# Mutating a helical minibinder against a Patulibacter ABATE domain

How can a small protein cover a surface where nonpolar patches lie among charges of both signs? The site on this ABATE domain-containing protein from Patulibacter is mostly helical and mixes alanine, methionine, valine and leucine with arginines and acidic residues. A binder must bury the nonpolar groups while accommodating their charged neighbors.

Target sequence: MTGPCLDERSTVSLAFANSGEPSRDAADAAGQLTAWLQQHGLLDGDGEVTRAELARFRMLRDAVRGVLHARVEGRAPDSSAVRVIDAAALAAPGTTIGVWDDDGSVTRGWRSTGGDPLDRAAATIAADVVDLVVDHGERLGTEGEGARARLVLRSPQPAAR

Starting binder: DEDEEDLLDELEEFLEEMLRMMLKYASDMSPSEMRELYRLMMRMFRRYFRAYLRRRRRRRRRR

Structure prediction before any mutation:
């Protein structure tokens, strides 16, 4: 294999794990998170990202990154990270749905209808990270080193021999 | 008896985790922002704990 082949269908939880707010100013960081959520279809402009919600999403990102790095490294994730992910999913519980692509294919999706918009955004990310680990964990890897290492999802290898 | 002590230990662990998370992410917050974070954390843990208790009771019945 000549190098990592990144899957174009990278999940929203993987994108979230690699995201960050470059500004250290809290108001700028909240605006950056708002824009990110809108860009990824997780927020339609109904929710306000307060300082408390910014902290909640930073907690969630740290937990998601911790779980994904643990899977890459073949170790059990910290129980606190798992609890944060489970709590986020439970804040706006949802159900499995079909996601129809334009070509007529269908994939498994998850939809929350409860809670306020930011609760639903967090729950969507939390459910997606579980799907990512369960269904595609063997494809997870990292590029780079240290705290800024980027999590990647490699293209699946051909199944047949 | 042992089940009750195990549950109390688990509750203490959850409370310690919640406090640690609030302290880690709450620096530089105003009092009103801290109250909002507290409400978010309590809502999150309350729902999680109810689900945990239901799973714990089902596991005990299944043995």
């Amino acid at each position: 294999m000549t190098g990592p082949c990144l899957d174009e269908r990278s999940t929203v939880s993987l994108a979230f794990a690699n995201s960050g707010e470059p500004s250290r100013d809290a108001a700028d960081a909240a605006g950056q998170l708002t824009a990110w959520l809108q860009q990824h279809g997780l927020l339609d402009g109904d929710g306000e990202v307060t300082r408390a919600e910014l902290a909640r999403f930073r907690m969630l990102r740290d937990a998601v990154r911790g779980v994904l790095h643990a899977r890459v490294e073949g170790r059990a994730p910290d129980s606190s990270a798992v609890r944060v992910i489970d709590a986020a999913a439970l804040a706006a519980p949802g159900t499995t749905i079909g996601v129809w692509d334009d070509d007529g294919s269908v994939t498994r999706g998850w939809r929350s209808t409860g809670g306020d918009p930011l609760d639903r955004a967090a729950a969507t990310i939390a459910a997606d990270v579980v799907d990512l680990v369960v269904d595609h964990g063997e494809r997870l890897g990292t590029e780079g080193e240290g705290a800024r290492a980027r999590l990647v999802l490699r293209s699946p290898q051909p199944a047949a021999r | 008896d042992e089940d009750e002590e195990d549950l109390l230990d688990e509750l203490e662990e959850f409370l310690e985790e919640m406090l640690r998370m609030m302290l880690k992410y709450a620096s530089d917050m105003s009092p009103s922002e801290m109250r909002e974070l507290y409400r978010l954390m309590m809502r999150m843990f309350r729902r999680y704990f109810r689900a945990y208790l239901r799973r714990r009771r089902r596991r005990r019945r299944r043995r």

The 63-residue binder meets the target with two helices and the loop between them. Each round mutates the best design so far, called the incumbent, and is judged against it. All structures and binding effects here are computed, not measured.

## Round 1: E17D

Binder E17, in helix 1, packs against target S80 and forms a salt bridge with R83. Shortening it to aspartate leaves the predicted hold on the target about as it was. D17 keeps both contacts, suggesting that either acid can serve here. The starting design remains the incumbent.

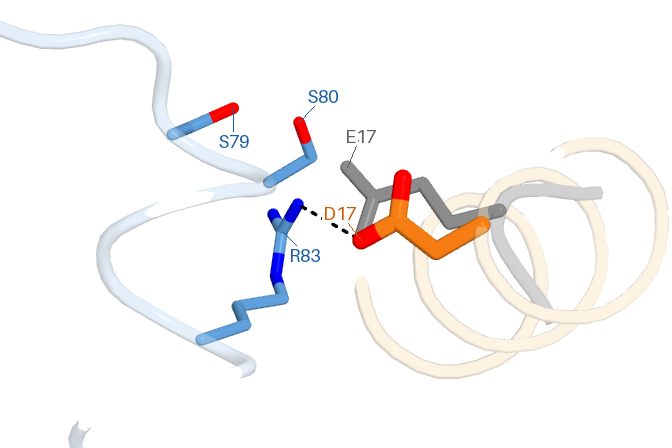
E17D near target S79, S80 and R83, with the old side chain gray, the new one orange and target residues blue. The close-ups each come from a single predicted structure, whose polar contacts are dashed; some don't hold up in repeat predictions, and the text doesn't count them.

## Round 2: L37I

Binder L37, in helix 2, rests against target A52 and M59. Following L37I, the binder is predicted to bind more weakly. I37 touches only A52. Isoleucine branches closer to the backbone and probably covers this patch less well, so leucine stays.

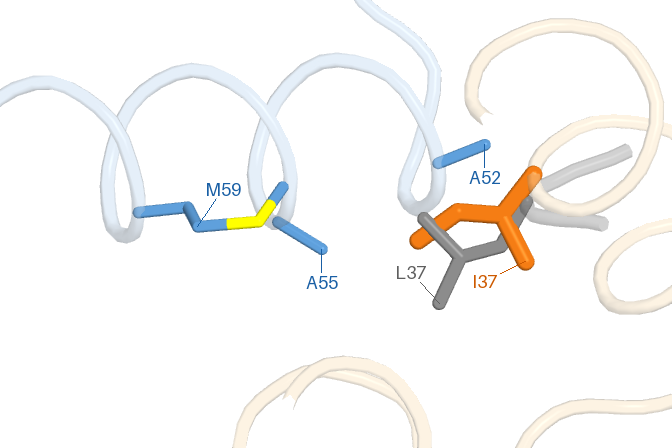
L37I beside target A52, A55 and M59.

## Round 3: E17P + E33V + Y48E

Binder E17 pairs with target R83, E33 lies against target R51, and Y48 covers target R83, D86, A87 and L90. Predicted affinity following these mutations decreases sharply, and they are discarded. No reliable bound arrangement emerges. Proline may disrupt helix 1, and glutamate is a poor substitute for a packing ring, but the effects cannot be separated.

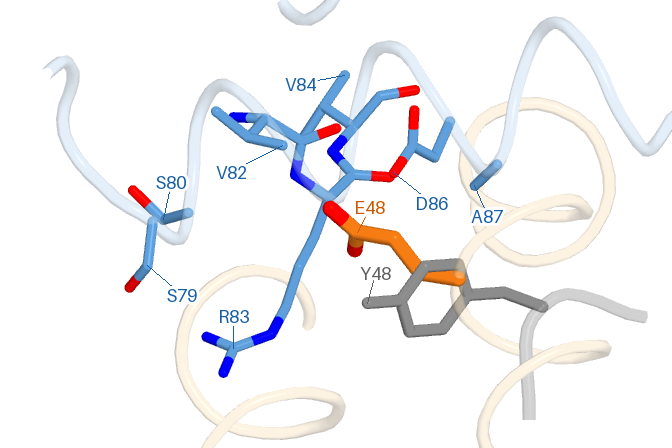
Y48E overlaid on the earlier pose, near target R83, D86 and A87.

## Round 4: F14L + S27P + L40V

Binder F14 contacts target R83, loop residue S27 grazes target R51, and L40 lies on target A52 and E53. Given these mutations, the model would expect essentially unaltered binding. L14 adds target V84 and A87, V40 trades A52 for R56, and P27 makes no lasting contact. Elsewhere, binder E10 pairs with target R83, while binder Y25 loses its hydrogen bond to target D62. Gains and losses may cancel, and the incumbent stands.

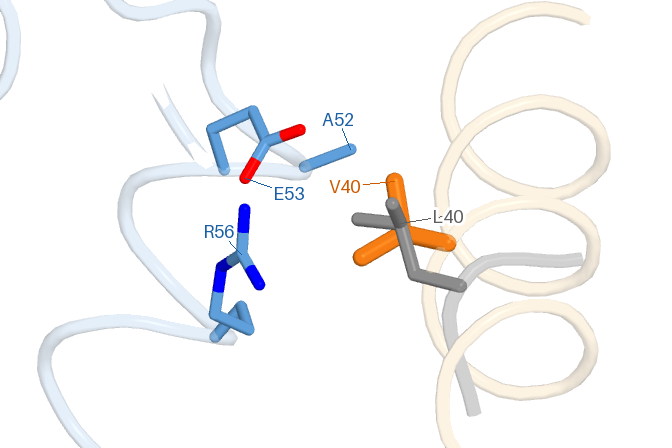
L40V beside target A52, E53 and R56.

## Round 5: R43L

Binder R43, in helix 2, forms a salt bridge with target D119 but sits near the like charge of target R56. R43L loosens the predicted hold and is not kept. L43 has no steady partner. It may give up the attraction to D119 without enough packing in return.

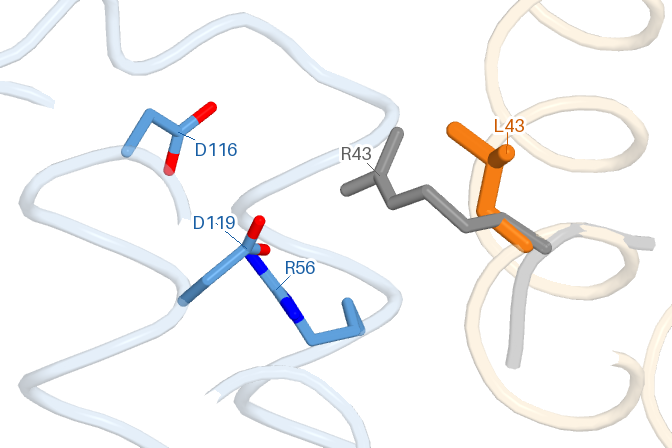
R43L near target R56, D116 and D119.

## Round 6: L37F

This mutation replaces the binder leucine lying on target A52 and M59 with an aromatic ring. Following L37F, the binder is predicted to bind more strongly, and the variant becomes the incumbent. F37 covers target A52, A55 and R56. Alanines leave room for a broad ring, which probably buries more surface than leucine or isoleucine. Binder D28 also gains a salt bridge to target R51, but that appears in rounds 1 and 5 without a net benefit.

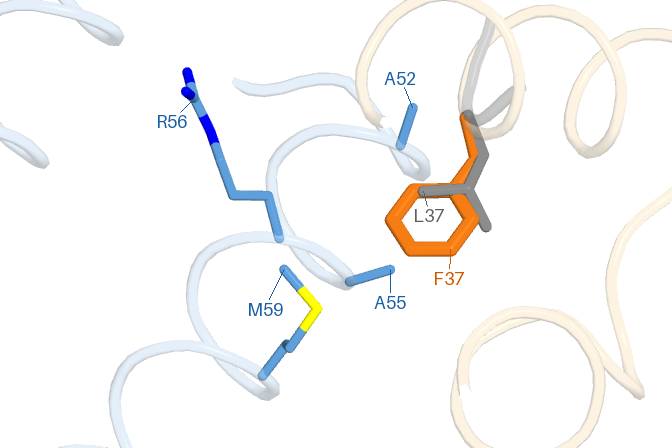
L37F among target A52, A55, R56 and M59.

## Round 7: E13T + E17R + E33S

Binder E13 has no steady contact, whereas E17 and E33 form salt bridges with target R83 and R51, respectively. Computed affinity following these mutations falls steeply, so the incumbent stays. T13 remains unengaged, R17 brings positive charge close to R83, and S33 touches R51 without a charge to offer. Binder F37 also loses target R56. Removing acids from an arginine-rich surface plausibly contributes, though no single mutation is isolated.

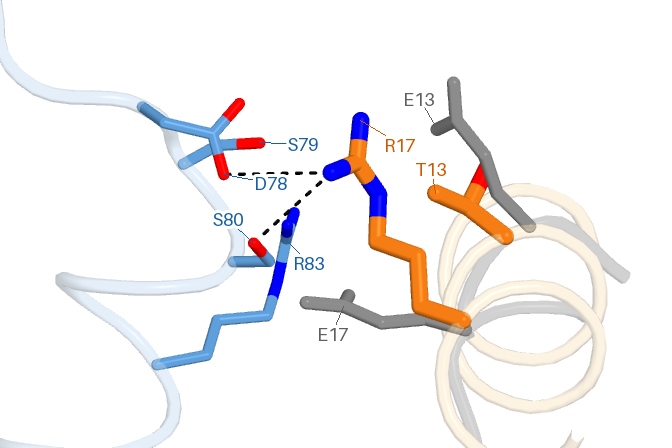
E17R and E13T near target D78, S79, S80 and R83.

## Round 8: M21F

Binder M21, in helix 1, packs against target M59 and V84. Given M21F, the model would expect little change in binding. F21 meets the same partners, so the ring seems to fit without adding useful coverage. Methionine is retained.

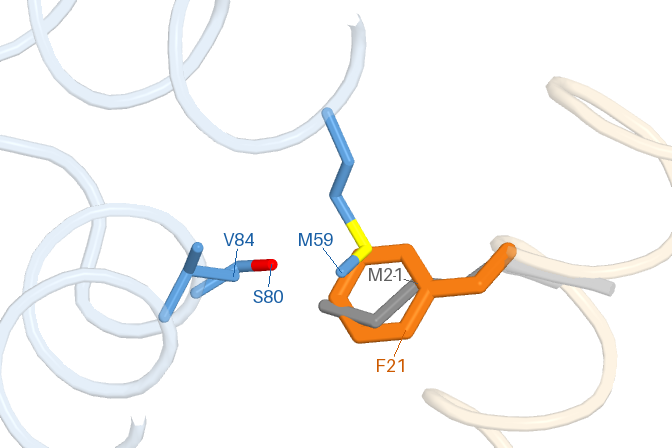
M21F beside target M59, S80 and V84.

## Round 9: D28N + M44H + Y48F

Binder D28 engages target R51 through a salt bridge and a backbone hydrogen bond. Binder M44 spans target R56, M59, A87, A88 and A91, while Y48 covers the stretch from R83 to L90. Together, the mutations leave the predicted hold far looser and are dropped. N28 keeps only the hydrogen bond, H44 touches only A87, and F48 disengages, as does neighboring binder F45. This broad loss of helix 2 packing probably matters, but cannot be assigned to one mutation.

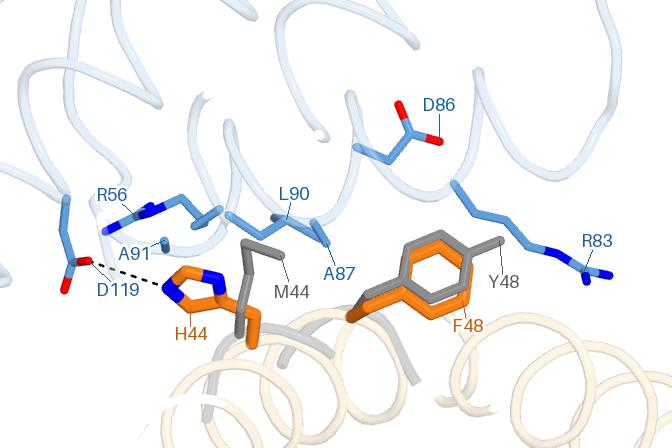
M44H and Y48F near target R56, R83, A87, L90 and A91.

## Round 10: E17D + L40I + R47A

Binder E17 contacts target S80 and R83, and L40 lies on target A52, E53 and R56. Binder R47 packs against target L90 and hydrogen-bonds to its backbone. Following these mutations, the binder is predicted to bind more strongly, and all three enter the incumbent. D17 keeps the R83 salt bridge, now joined by binder E13. I40 retains the same partners, and A47 still touches L90. Removing an arginine may suit this arginine-rich site, but the contacts do not reveal which change helps. E17D alone was neutral in the starting design.

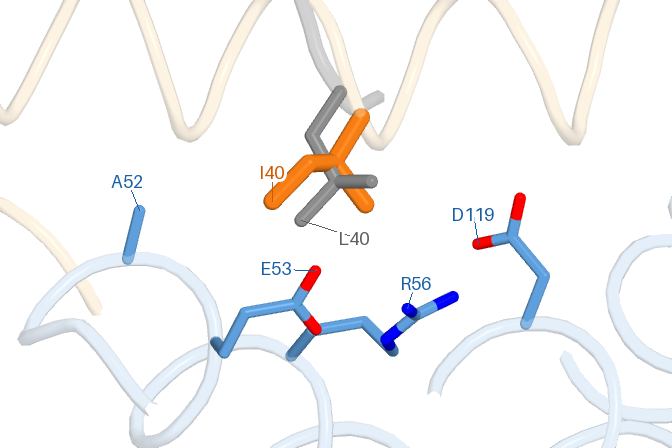
L40I among target A52, E53, R56 and D119.

## Round 11: E13A + K24E + R63Q

Binder E13 and K24 form salt bridges with target R83 and D62, respectively, while terminal R63 has no steady partner. Predicted affinity following these mutations is roughly maintained, and the incumbent is unchanged. A13 only brushes R83, E24 faces the like charge of D62, and Q63 stays unengaged. Neither bridge appears essential, perhaps because water competes for these charges.

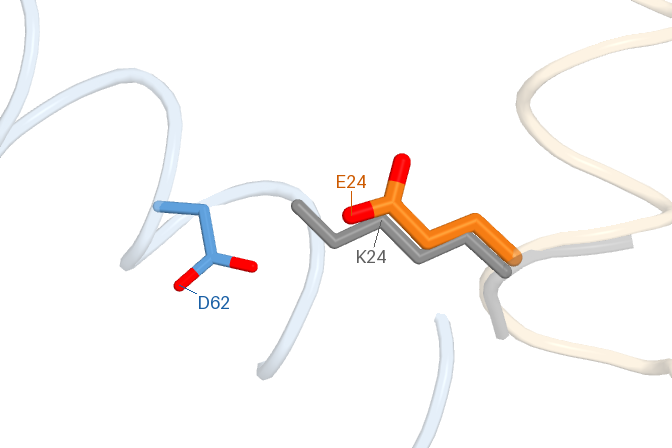
K24E beside target D62.

## Round 12: E10S + E36Y + A51L

Binder E10 grazes target R83, E36 hydrogen-bonds to target T50 and packs against T50 and A52, and binder A51 touches target L90. Given these mutations, the model would expect greatly diminished binding, so none is kept. The complex cannot be placed with confidence. Larger side chains at binder positions 36 and 51 might crowd the interface, but that remains conjecture.

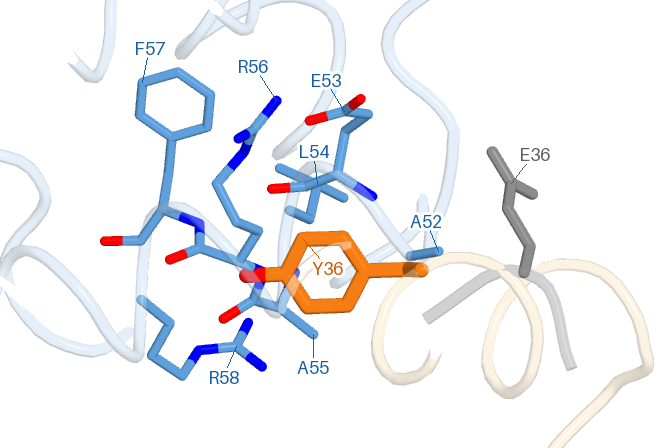
E36Y overlaid on the earlier pose, near target A52, E53, A55 and R56.

## Round 13: Y25F + I40W + R43Q

Binder Y25 packs against target R58, M59 and D62 and hydrogen-bonds to D62. Binder I40 covers target A52, E53 and R56, and R43 pairs with target D119. These mutations leave the modelled hold much looser and are set aside. F25 keeps its packing but lacks the hydroxyl, Q43 disengages, and W40 contacts target R56 and M59 while hydrogen-bonding to D119. Binder M29, E36 and M44 each lose a contact, suggesting that the bulky tryptophan may shift the fit. The lost D62 bond is an unlikely sole cause, since round 4 tolerates its absence.

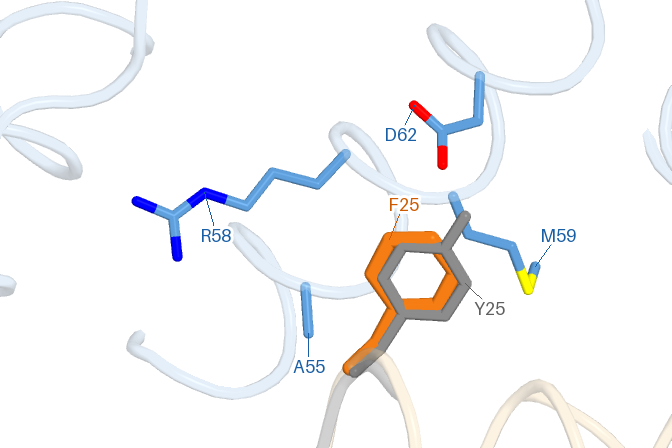
Y25F among target A55, R58, M59 and D62.

## Round 14: K24H + M41L + R43V

Binder K24 and R43 pair with target D62 and D119, respectively, and M41 just reaches target M59. Following these mutations, the binder is predicted to bind about as strongly as before, and the incumbent stays. Both salt bridges disappear, L41 settles against M59, and V43 skims target A91. The new packing may offset the losses. The D119 bridge thus seems dispensable in some settings, despite round 5.

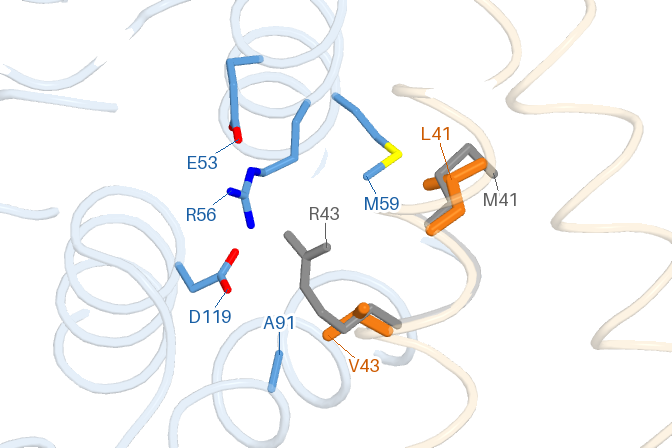
R43V and M41L near target E53, R56, M59, A91 and D119.

## Round 15: E13N + M29V + F45R

Binder E13 pairs with target R83, M29 rests on target R51, and F45 covers target R83, V84 and A87. Predicted affinity following these mutations decreases greatly, and they are rejected. No dependable pose is found. F45R is a plausible cause, since it would put positive charge on a nonpolar patch beside R83, but it is not tested alone.

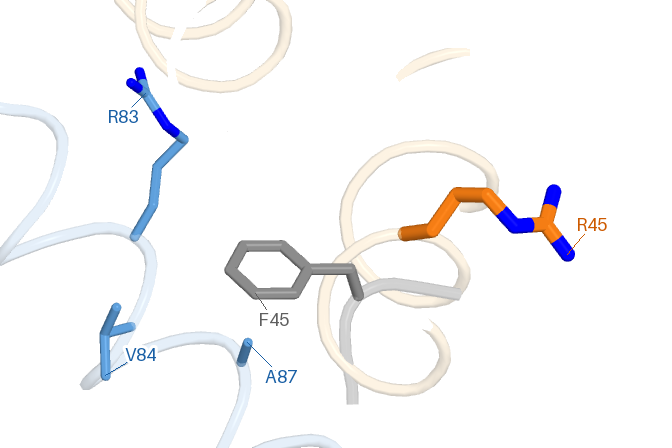
F45R overlaid on the earlier pose, beside target R83, V84 and A87.

## Round 16: M29F

Binder M29, in the loop, contacts only target R51. Given M29F, the model would expect binding to be nearly unaltered. F29 extends to target A52 and A55 as well. The added contacts bring no clear benefit, perhaps because binder F37 already covers those alanines. Methionine stays.

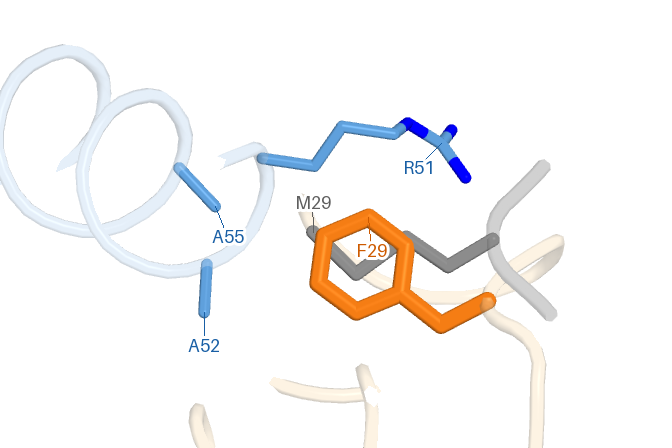
M29F beside target R51, A52 and A55.

## Round 17: Y25L + D28W + A47W

Binder Y25 covers target R58, M59 and D62, D28 pairs with target R51, and A47 touches target L90. These mutations leave the predicted hold far looser and are not adopted. L25 reaches only target A55. W28 keeps the backbone hydrogen bond and packs against target R51 and L54 but forfeits the salt bridge, while W47 still contacts only L90. Binder M21 loses target V84, and K24 loses D62. The added bulk apparently fails to compensate for weakened helix 1 contacts.

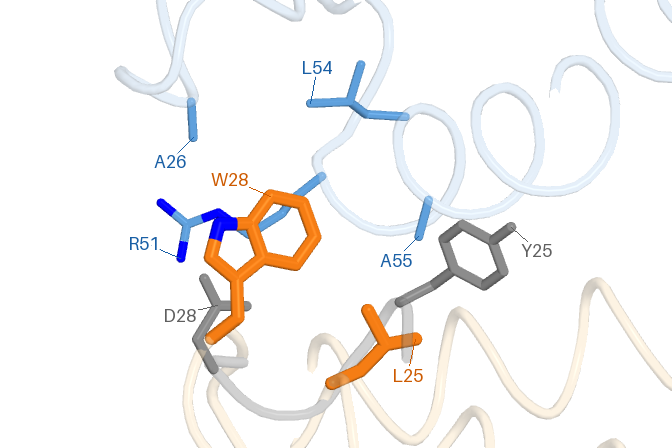
Y25L and D28W near target A26, R51, L54 and A55, with the old binder overlaid on the new pose.

## The combined design: E17D + L37F + L40I + R47A

The best design overall is the incumbent from round 10. Its interface is modelled with confidence, and it is predicted to bind far better than the starting design.

Final binder: DEDEEDLLDELEEFLEDMLRMMLKYASDMSPSEMREFYRIMMRMFRAYFRAYLRRRRRRRRRR

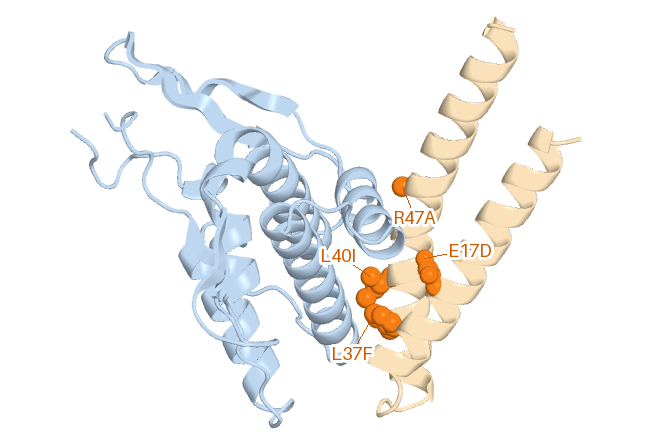
The final complex, with the target pale blue, the binder pale orange and side chains that differ from the start as orange spheres.

## What the target wants from a binder

The predictions favor broad nonpolar packing bordered by acids. The clearest preference is for phenylalanine at binder position 37, over target A52, A55 and R56. Beside it, position 40 suits a medium aliphatic side chain. Binder M44, F45 and Y48 carry the packing along target R83 to A91, with alanine sufficient at 47. Binder Y25 and a hydrophobic residue at 21 cover the region around target M59. Acids at binder positions 17, 28 and 33 complement target R83 and R51, while the salt bridges from 13 and 24 look optional.

The predictions disfavor isoleucine at binder position 37 and an uncompensated loss of R43. Evidence from combined mutations is less certain, but it cautions against positive charge near target R83, proline within helix 1, polar replacements at binder positions 44, 45 and 48, and much larger side chains at 36, 40 and 51.